A lone phenylalanine sits among the many charged side chains of a largely helical site on the target, a YpoC-like domain-containing protein from Alkalibacillus.

Target sequence: MNVEEIESKFSSWEEISTHVEELAESRQFKETKSYVLTYLEELKQIILLCNQLNPSDVSEDYFDQLQYAPINVGERLQFIETRCHHRHGYIQLNEMYKEMKKKYAIAKLKHQAK

Starting minibinder, 92 residues: NSSSSEEKELKEIMLEFFNDFIDSYGALKLRVMKLFAEEDDDDDDDDDDEKFEEFIRRLDRIWDKVTEEIKEILKELLEEIIEREEEKKKRR

Predicted starting complex, target first:
Amino acid sequence: MNVEEIESKFSSWEEISTHVEELAESRQFKETKSYVLTYLEELKQIILLCNQLNPSDVSEDYFDQLQYAPINVGERLQFIETRCHHRHGYIQLNEMYKEMKKKYAIAKLKHQAK
Amino acid sequence: NSSSSEEKELKEIMLEFFNDFIDSYGALKLRVMKLFAEEDDDDDDDDDDEKFEEFIRRLDRIWDKVTEEIKEILKELLEEIIEREEEKKKRR
């Protein structure tokens, strides 16, 4: 499990998330959509990395089968994609990042016990 | 042997509990967000959205504190297991 890459991606979101929230609240739809879609892809990569998978050929339907993922991940990814310009898309994305960080903590603890 | 197996099982139970706790809260948030998004297409004032979002935000802060405490307990348990394994080595 590539700890440095995963933690860098979490940090990147945490640094920008307040700015994205401000864009969404001020109805900057084009910018909001751009950030939300970009960081949605980063979140997918975090999920795959936590499950020791390469990101190249995994469909969104596959995410619901992963051990370390936010609950209902497939449904939530679709929710974000359909609302990526909206405050609701940002809020769901941010919640998934928070939940995934806790799932990552579980994965780290399991690897440390080995 | 059986002591080491029991300690490993306890750790797995605690990690599963932590995972289920995370999932239960995540499921609640998803249901609230979906209900809210589908019910209000028309003339929704942002005031109602803001009240639900603030409620979720406050729950997140409490839940983050609780999950951090659970994480620290699990780390302490792991350290205790390691210490017990070192004591078994010294008794040889």

All structures and outcomes were computed, and none was measured experimentally. Each round mutated the baseline, the best design up to that point, and mutations were carried forward only where stated. Target residues are identified as such, and all others belong to the binder.

## Round 1: D23P, D46N, D64E

In helix 1, D23 lay against target I71 and formed a salt bridge with target K103. In helix 2, D46 and D64 paired with target R27 and K102, respectively. The variant was predicted to associate far less readily than the baseline, and it could not be placed reliably. Proline may have disrupted helix 1, but its effect was not isolated.

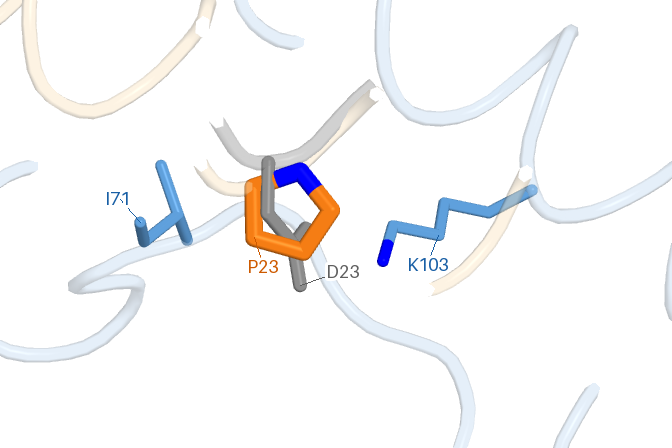
D23P beside target I71 and K103, with the old side chain in gray, the new one in orange and target residues in blue. Throughout, dashed lines are the polar contacts of just the one model drawn; the text goes by what most predictions agree on, which may be fewer bonds.

## Round 2: D23Y

D23Y alone put an aromatic ring in place of the carboxylate facing target K103. Predicted binding fell sharply. No dependable binding mode emerged, which could reflect the lost charge, the added bulk or both.

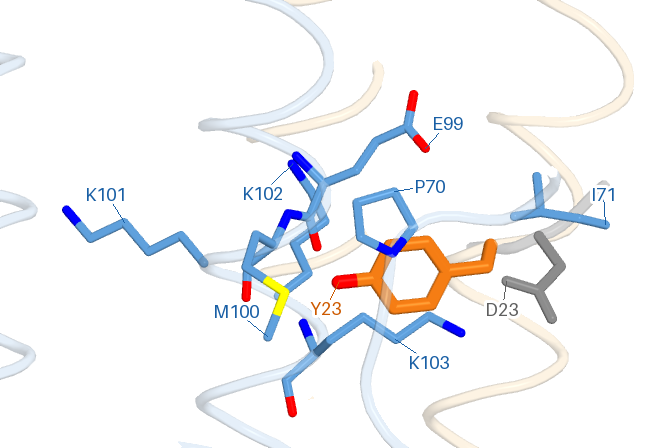
The D23Y variant laid onto the earlier design's pose, near target I71, E99, K102 and K103.

## Round 3: K34L, D60H, W63H

K34 touched target F79 and paired with target E75. D60 paired with target K98 but lay near the like-charged target E95, and W63 rested on target E99 and K102. Following these mutations, the binder was predicted to bind about as strongly as before.

L34 kept the contact with target F79. H60 touched target K98 and hydrogen-bonded to target E95, which I56 now also reached, while H63 hydrogen-bonded to target K102. These gains may have offset the lost salt bridges.

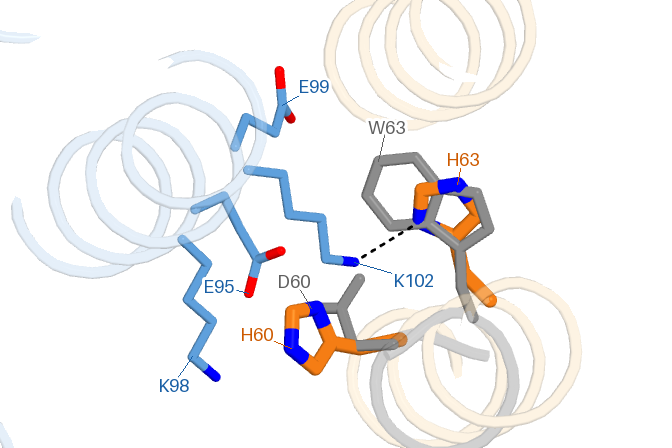
D60H and W63H with target E95, K98, E99 and K102.

## Round 4: D23K

D23K reversed the charge beside target I71 and K103. It amounted to a large loss for computed binding. The modelled complex was uncertain, but repulsion from target K103 was a plausible cause.

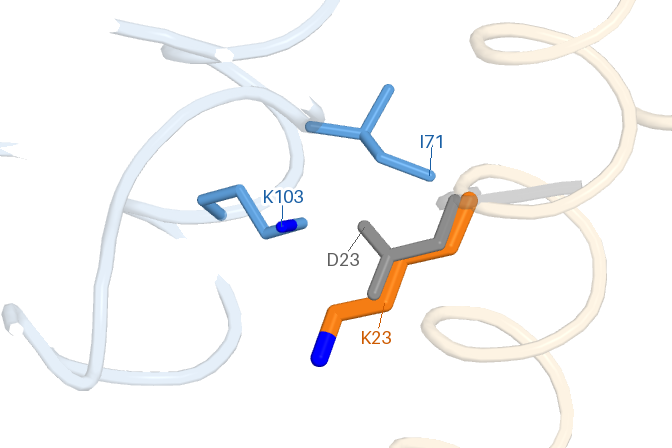
D23K with target I71 and K103.

## Round 5: D23S

D23S replaced the same partner of target K103 with a small, neutral side chain. Versus the baseline, this variant was predicted to be the weaker binder, though by less than the tyrosine or lysine variants. Its placement was again unreliable. Because serine adds no bulk, the missing negative charge was the likely common factor.

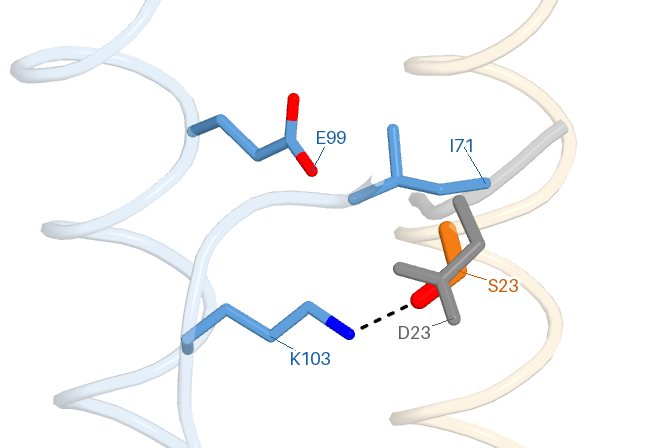
D23S with target I71, E99 and K103.

## Round 6: L15I, D23L, W63Y

L15 contacted target L109 and K110, D23 target I71 and K103, and W63 target E99 and K102. The computed verdict on mutating them together was far worse. No trustworthy complex was obtained. Losing D23 was probably sufficient, so little could be concluded about L15I or W63Y.

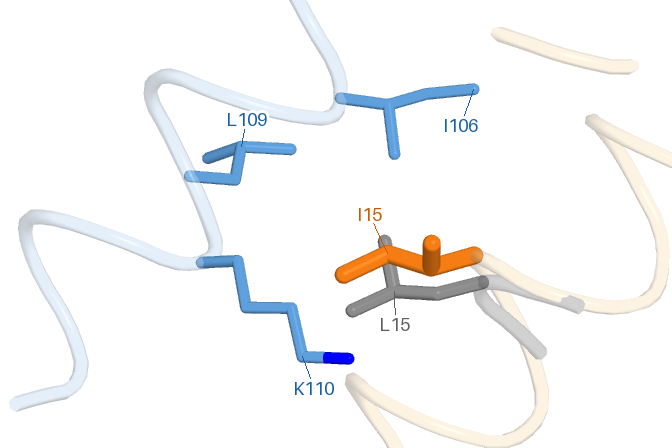
L15I with target I106, L109 and K110.

## Round 7: G26R, T67K

Long, basic side chains replaced G26, which only grazed target I71, R76 and E99, and T67, which lay against target K102. The variant was expected to associate far less readily than the baseline. Its orientation on the target was unresolved. Crowding at position 26 or repulsion between K67 and target K102 could have been responsible.

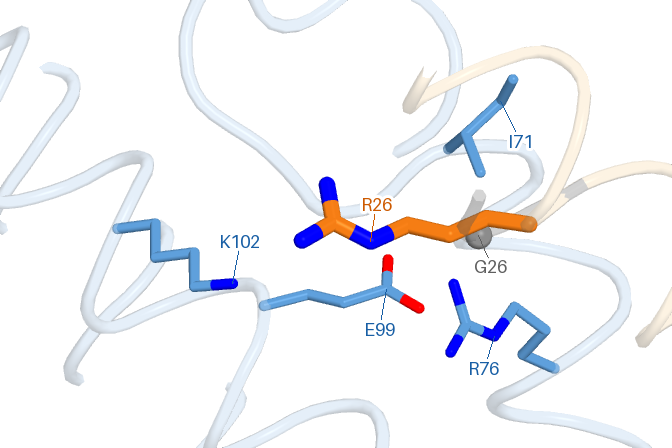
G26R with target I71, R76, E99 and K102.

## Round 8: L30F

L30F enlarged a helix 1 residue that touched target N72 and R76. Predicted binding went up, and the variant became the baseline.

F30 retained those neighbors and also reached target E75, F79 and Q92. The ring probably filled space beside the target's phenylalanine that leucine had left open. This apparently outweighed K29 losing its salt bridge to target E99 and D23 lying closer to that acid.

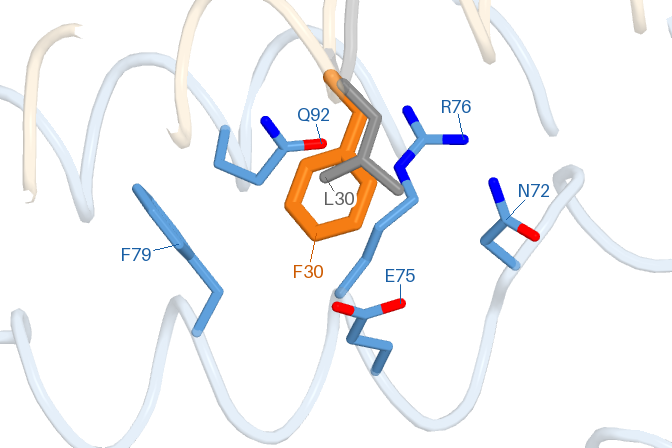
L30F with target N72, E75, R76, F79 and Q92.

## Round 9: E53Y

In helix 2, E53 paired with target R87 and touched target I91, but sat near the acidic target E21 and E25. Following E53Y, modelled binding was about as strong as before.

Y53 lay against target R87, H88 and I91, and it gained a hydrogen bond to target H88 as D49 lost its own. Added packing and reduced repulsion between acids may have balanced the lost salt bridge.

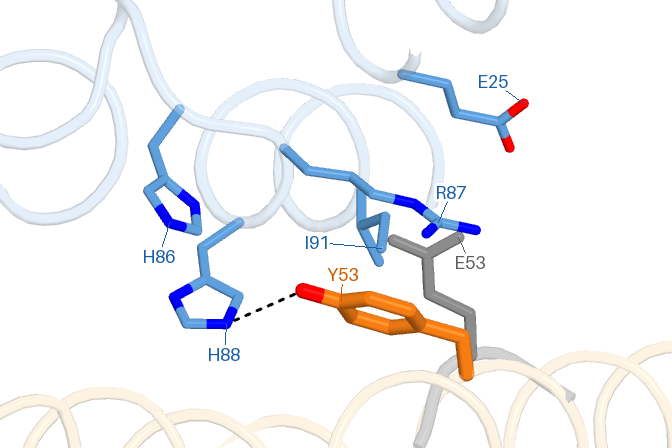
E53Y with target E25, H86, R87, H88 and I91.

## Round 10: K8Y, A37N

K8 had no persistent contact with the target, whereas A37 sat against target F79. Together, the mutations were a loss for predicted binding.

Y8 remained unengaged. N37 touched target F79 and hydrogen-bonded to target H88, but K34 lost contact with target F79. Asparagine may have suited this helical position less well than alanine, although K8Y could also have contributed.

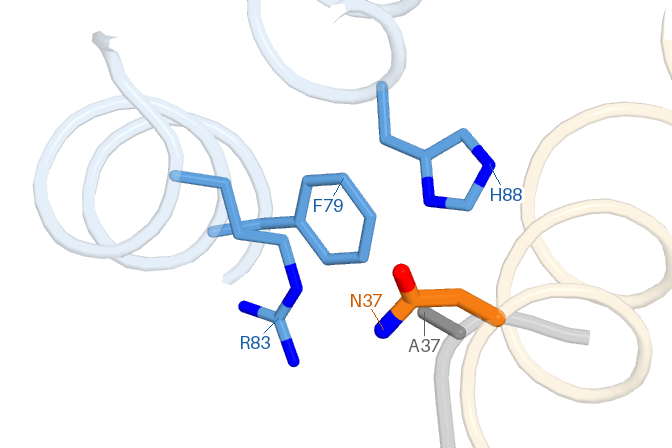
A37N with target F79, R83 and H88.

## Round 11: E16Y, I22N, D49E

E16 had no regular partner, I22 rested on target E99, K102 and K103, and D49 touched target R87 and hydrogen-bonded to target H88. Versus the baseline, the variant was computed to be the weaker binder.

Y16 gained a hydrogen bond to target K110, but N22 only brushed target K102, and E49 touched target H88 without the hydrogen bond. L15, K29 and D60 also lost contacts. Reduced nonpolar packing at position 22 was one plausible cause.

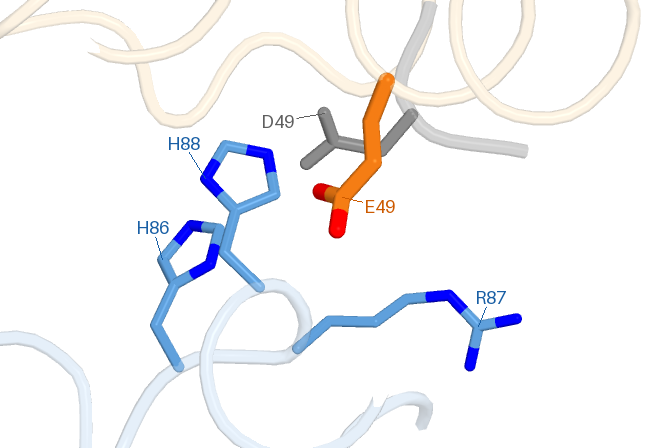
D49E with target H86, R87 and H88.

## Round 12: K29H

K29 lay against target E95 and formed a salt bridge with it. K29H was judged better in the predictions and was carried forward.

H29 kept the packing without the salt bridge. Elsewhere, K11 met target A113, F18 met target I106, and D64 paired with target K98. The local contacts did not explain the gain, which may have come from a small shift in how the helices sat.

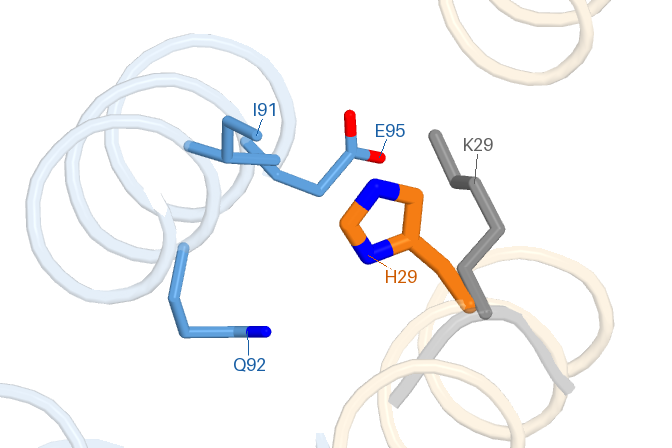
K29H with target I91, Q92 and E95.

## Round 13: K34M, F36Y, T67S

K34 paired with target E75 and touched target F79, F36 scarcely reached target H88, and T67 contacted target K102. The variant was predicted to associate about as readily as the baseline.

M34 still touched target F79 and S67 target K102, while Y36 made no lasting contact. R31 took over the salt bridge to target E75, possibly compensating for the missing lysine.

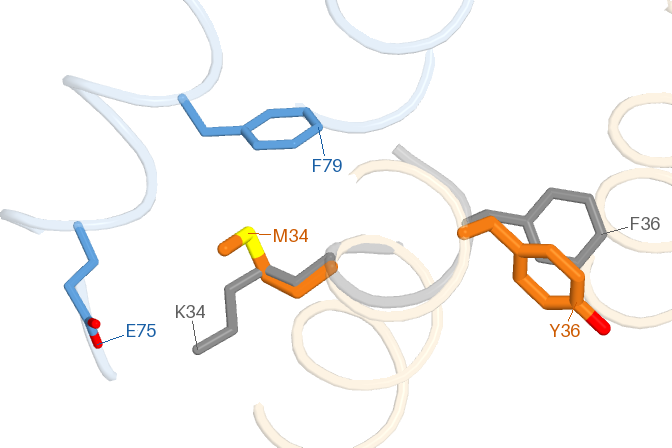
K34M and F36Y with target E75 and F79.

## Round 14: N19D

N19 hydrogen-bonded to target K103 and touched target I106. With N19D, predicted binding stayed essentially unchanged. D19 preserved the packing and formed a salt bridge with target K103. That lysine was already paired with D23, so another acid may have had little to add.

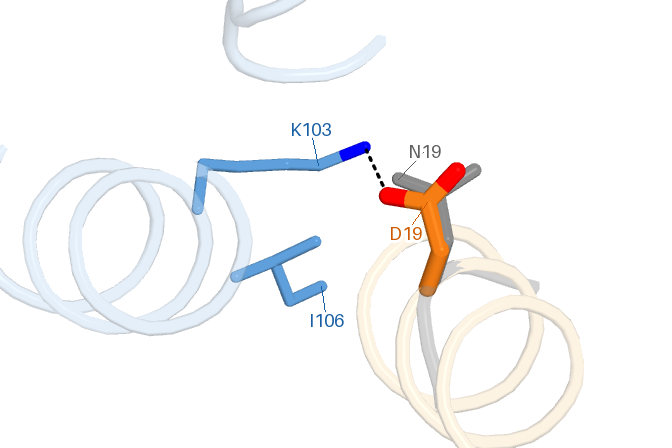
N19D with target K103 and I106.

## Round 15: I22K, K75F

I22 rested on target E99, K102 and K103, and K75 in helix 2 lay against target L109. Following these mutations, the binder was predicted to bind far more weakly.

K22 gained a salt bridge to target E95 but no longer touched target K103, and F75 found no stable partner. L15 lost target L109 and K110, and K11 lost target A113. This end of the interface seemed to have loosened, and either mutation could have caused it.

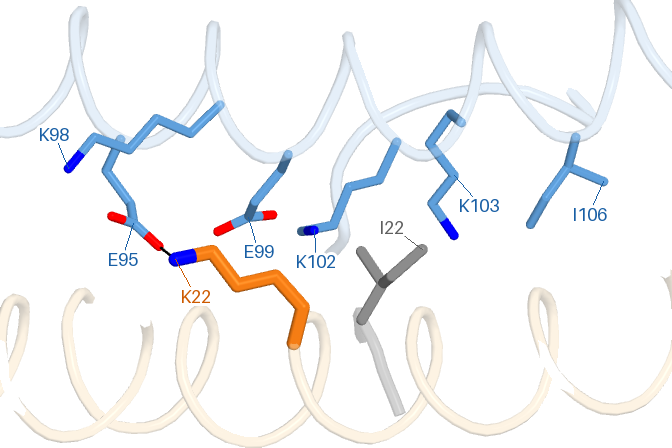
I22K with target E95, E99, K102 and K103.

## Round 16: D42E, E53V, D60S

D42 had no consistent target contact. E53 paired with target R87 and touched target I91, while D60 paired with target K98 close to target E95. The combination was a gain for predicted binding and became the baseline.

E42 stayed unengaged, V53 lay against target I91, and S60 hydrogen-bonded to target E95. E50 took up the salt bridge to target R87, although near target E25. Relief of repulsion at position 60 may have helped, but earlier variants lacking the acid at 53 or 60 had been neutral, so no single mutation could be credited.

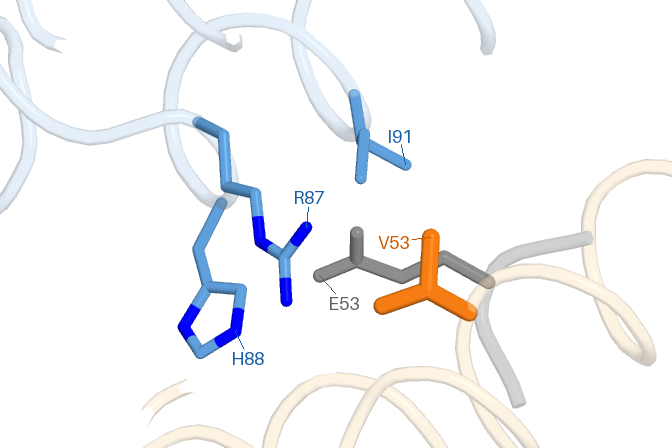
E53V with target R87, H88 and I91.

## Round 17: K71F, L78F

In helix 2, K71 touched target A105 and L78 touched target L109. Versus the baseline, the double mutant was predicted to be the stronger binder, and it was retained.

F71 spanned target A105 and L109, and F78 spanned target L109 and A113. L15 gained contact with target I106 as N19 lost it. The rings probably covered this nonpolar stretch more fully, although neither was tested alone.

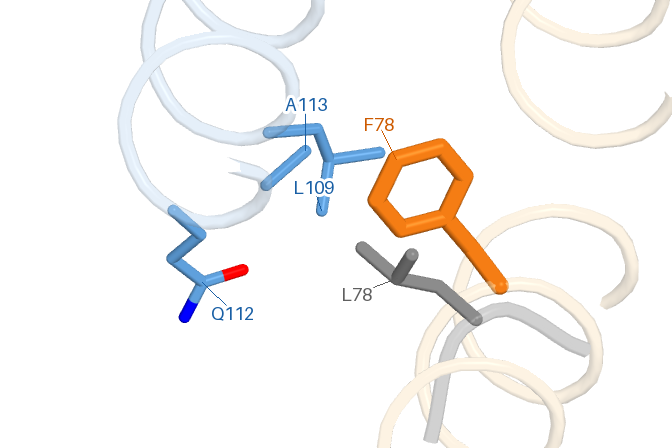
L78F with target L109, Q112 and A113.

## The resulting design

The round 17 variant was the best overall, carrying K29H, L30F, D42E, E53V, D60S, K71F and L78F. Its predicted binding was far better than that of the starting design, and its interface was modelled with confidence.

Final sequence: NSSSSEEKELKEIMLEFFNDFIDSYGALHFRVMKLFAEEDDEDDDDDDDEKFVEFIRRLSRIWDKVTEEIFEILKELFEEIIEREEEKKKRR

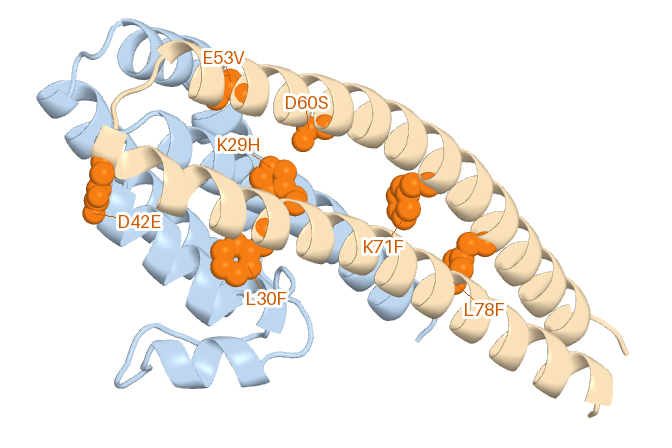
The whole final complex, with the target in pale blue, the binder in pale orange and side chains that differ from the start as orange spheres.

## What the target favored

The predictions favored aromatic packing in two regions. F30 lay beside target F79, which M33 and A37 also contacted, while F71 and F78 joined L15 around target L109. Between these regions, they favored aspartate at position 23, paired with target K103, as every variant lacking it fared worse. Histidine was preferred to lysine at position 29, opposite target E95. Valine at 53 and serine at 60 were favored as part of a combination, whereas positions 19 and 34 tolerated the changes tried.

The predictions argued most clearly against removing the negative charge at position 23. With less certainty, because the mutations came in groups, they also disfavored polar or charged replacements for I22, long basic side chains at 26 and 67, asparagine at 37 and phenylalanine at 75. Despite the highly charged site, a new salt bridge or hydrogen bond did not reliably improve predicted binding, and fuller coverage of its nonpolar patches was the more consistent route.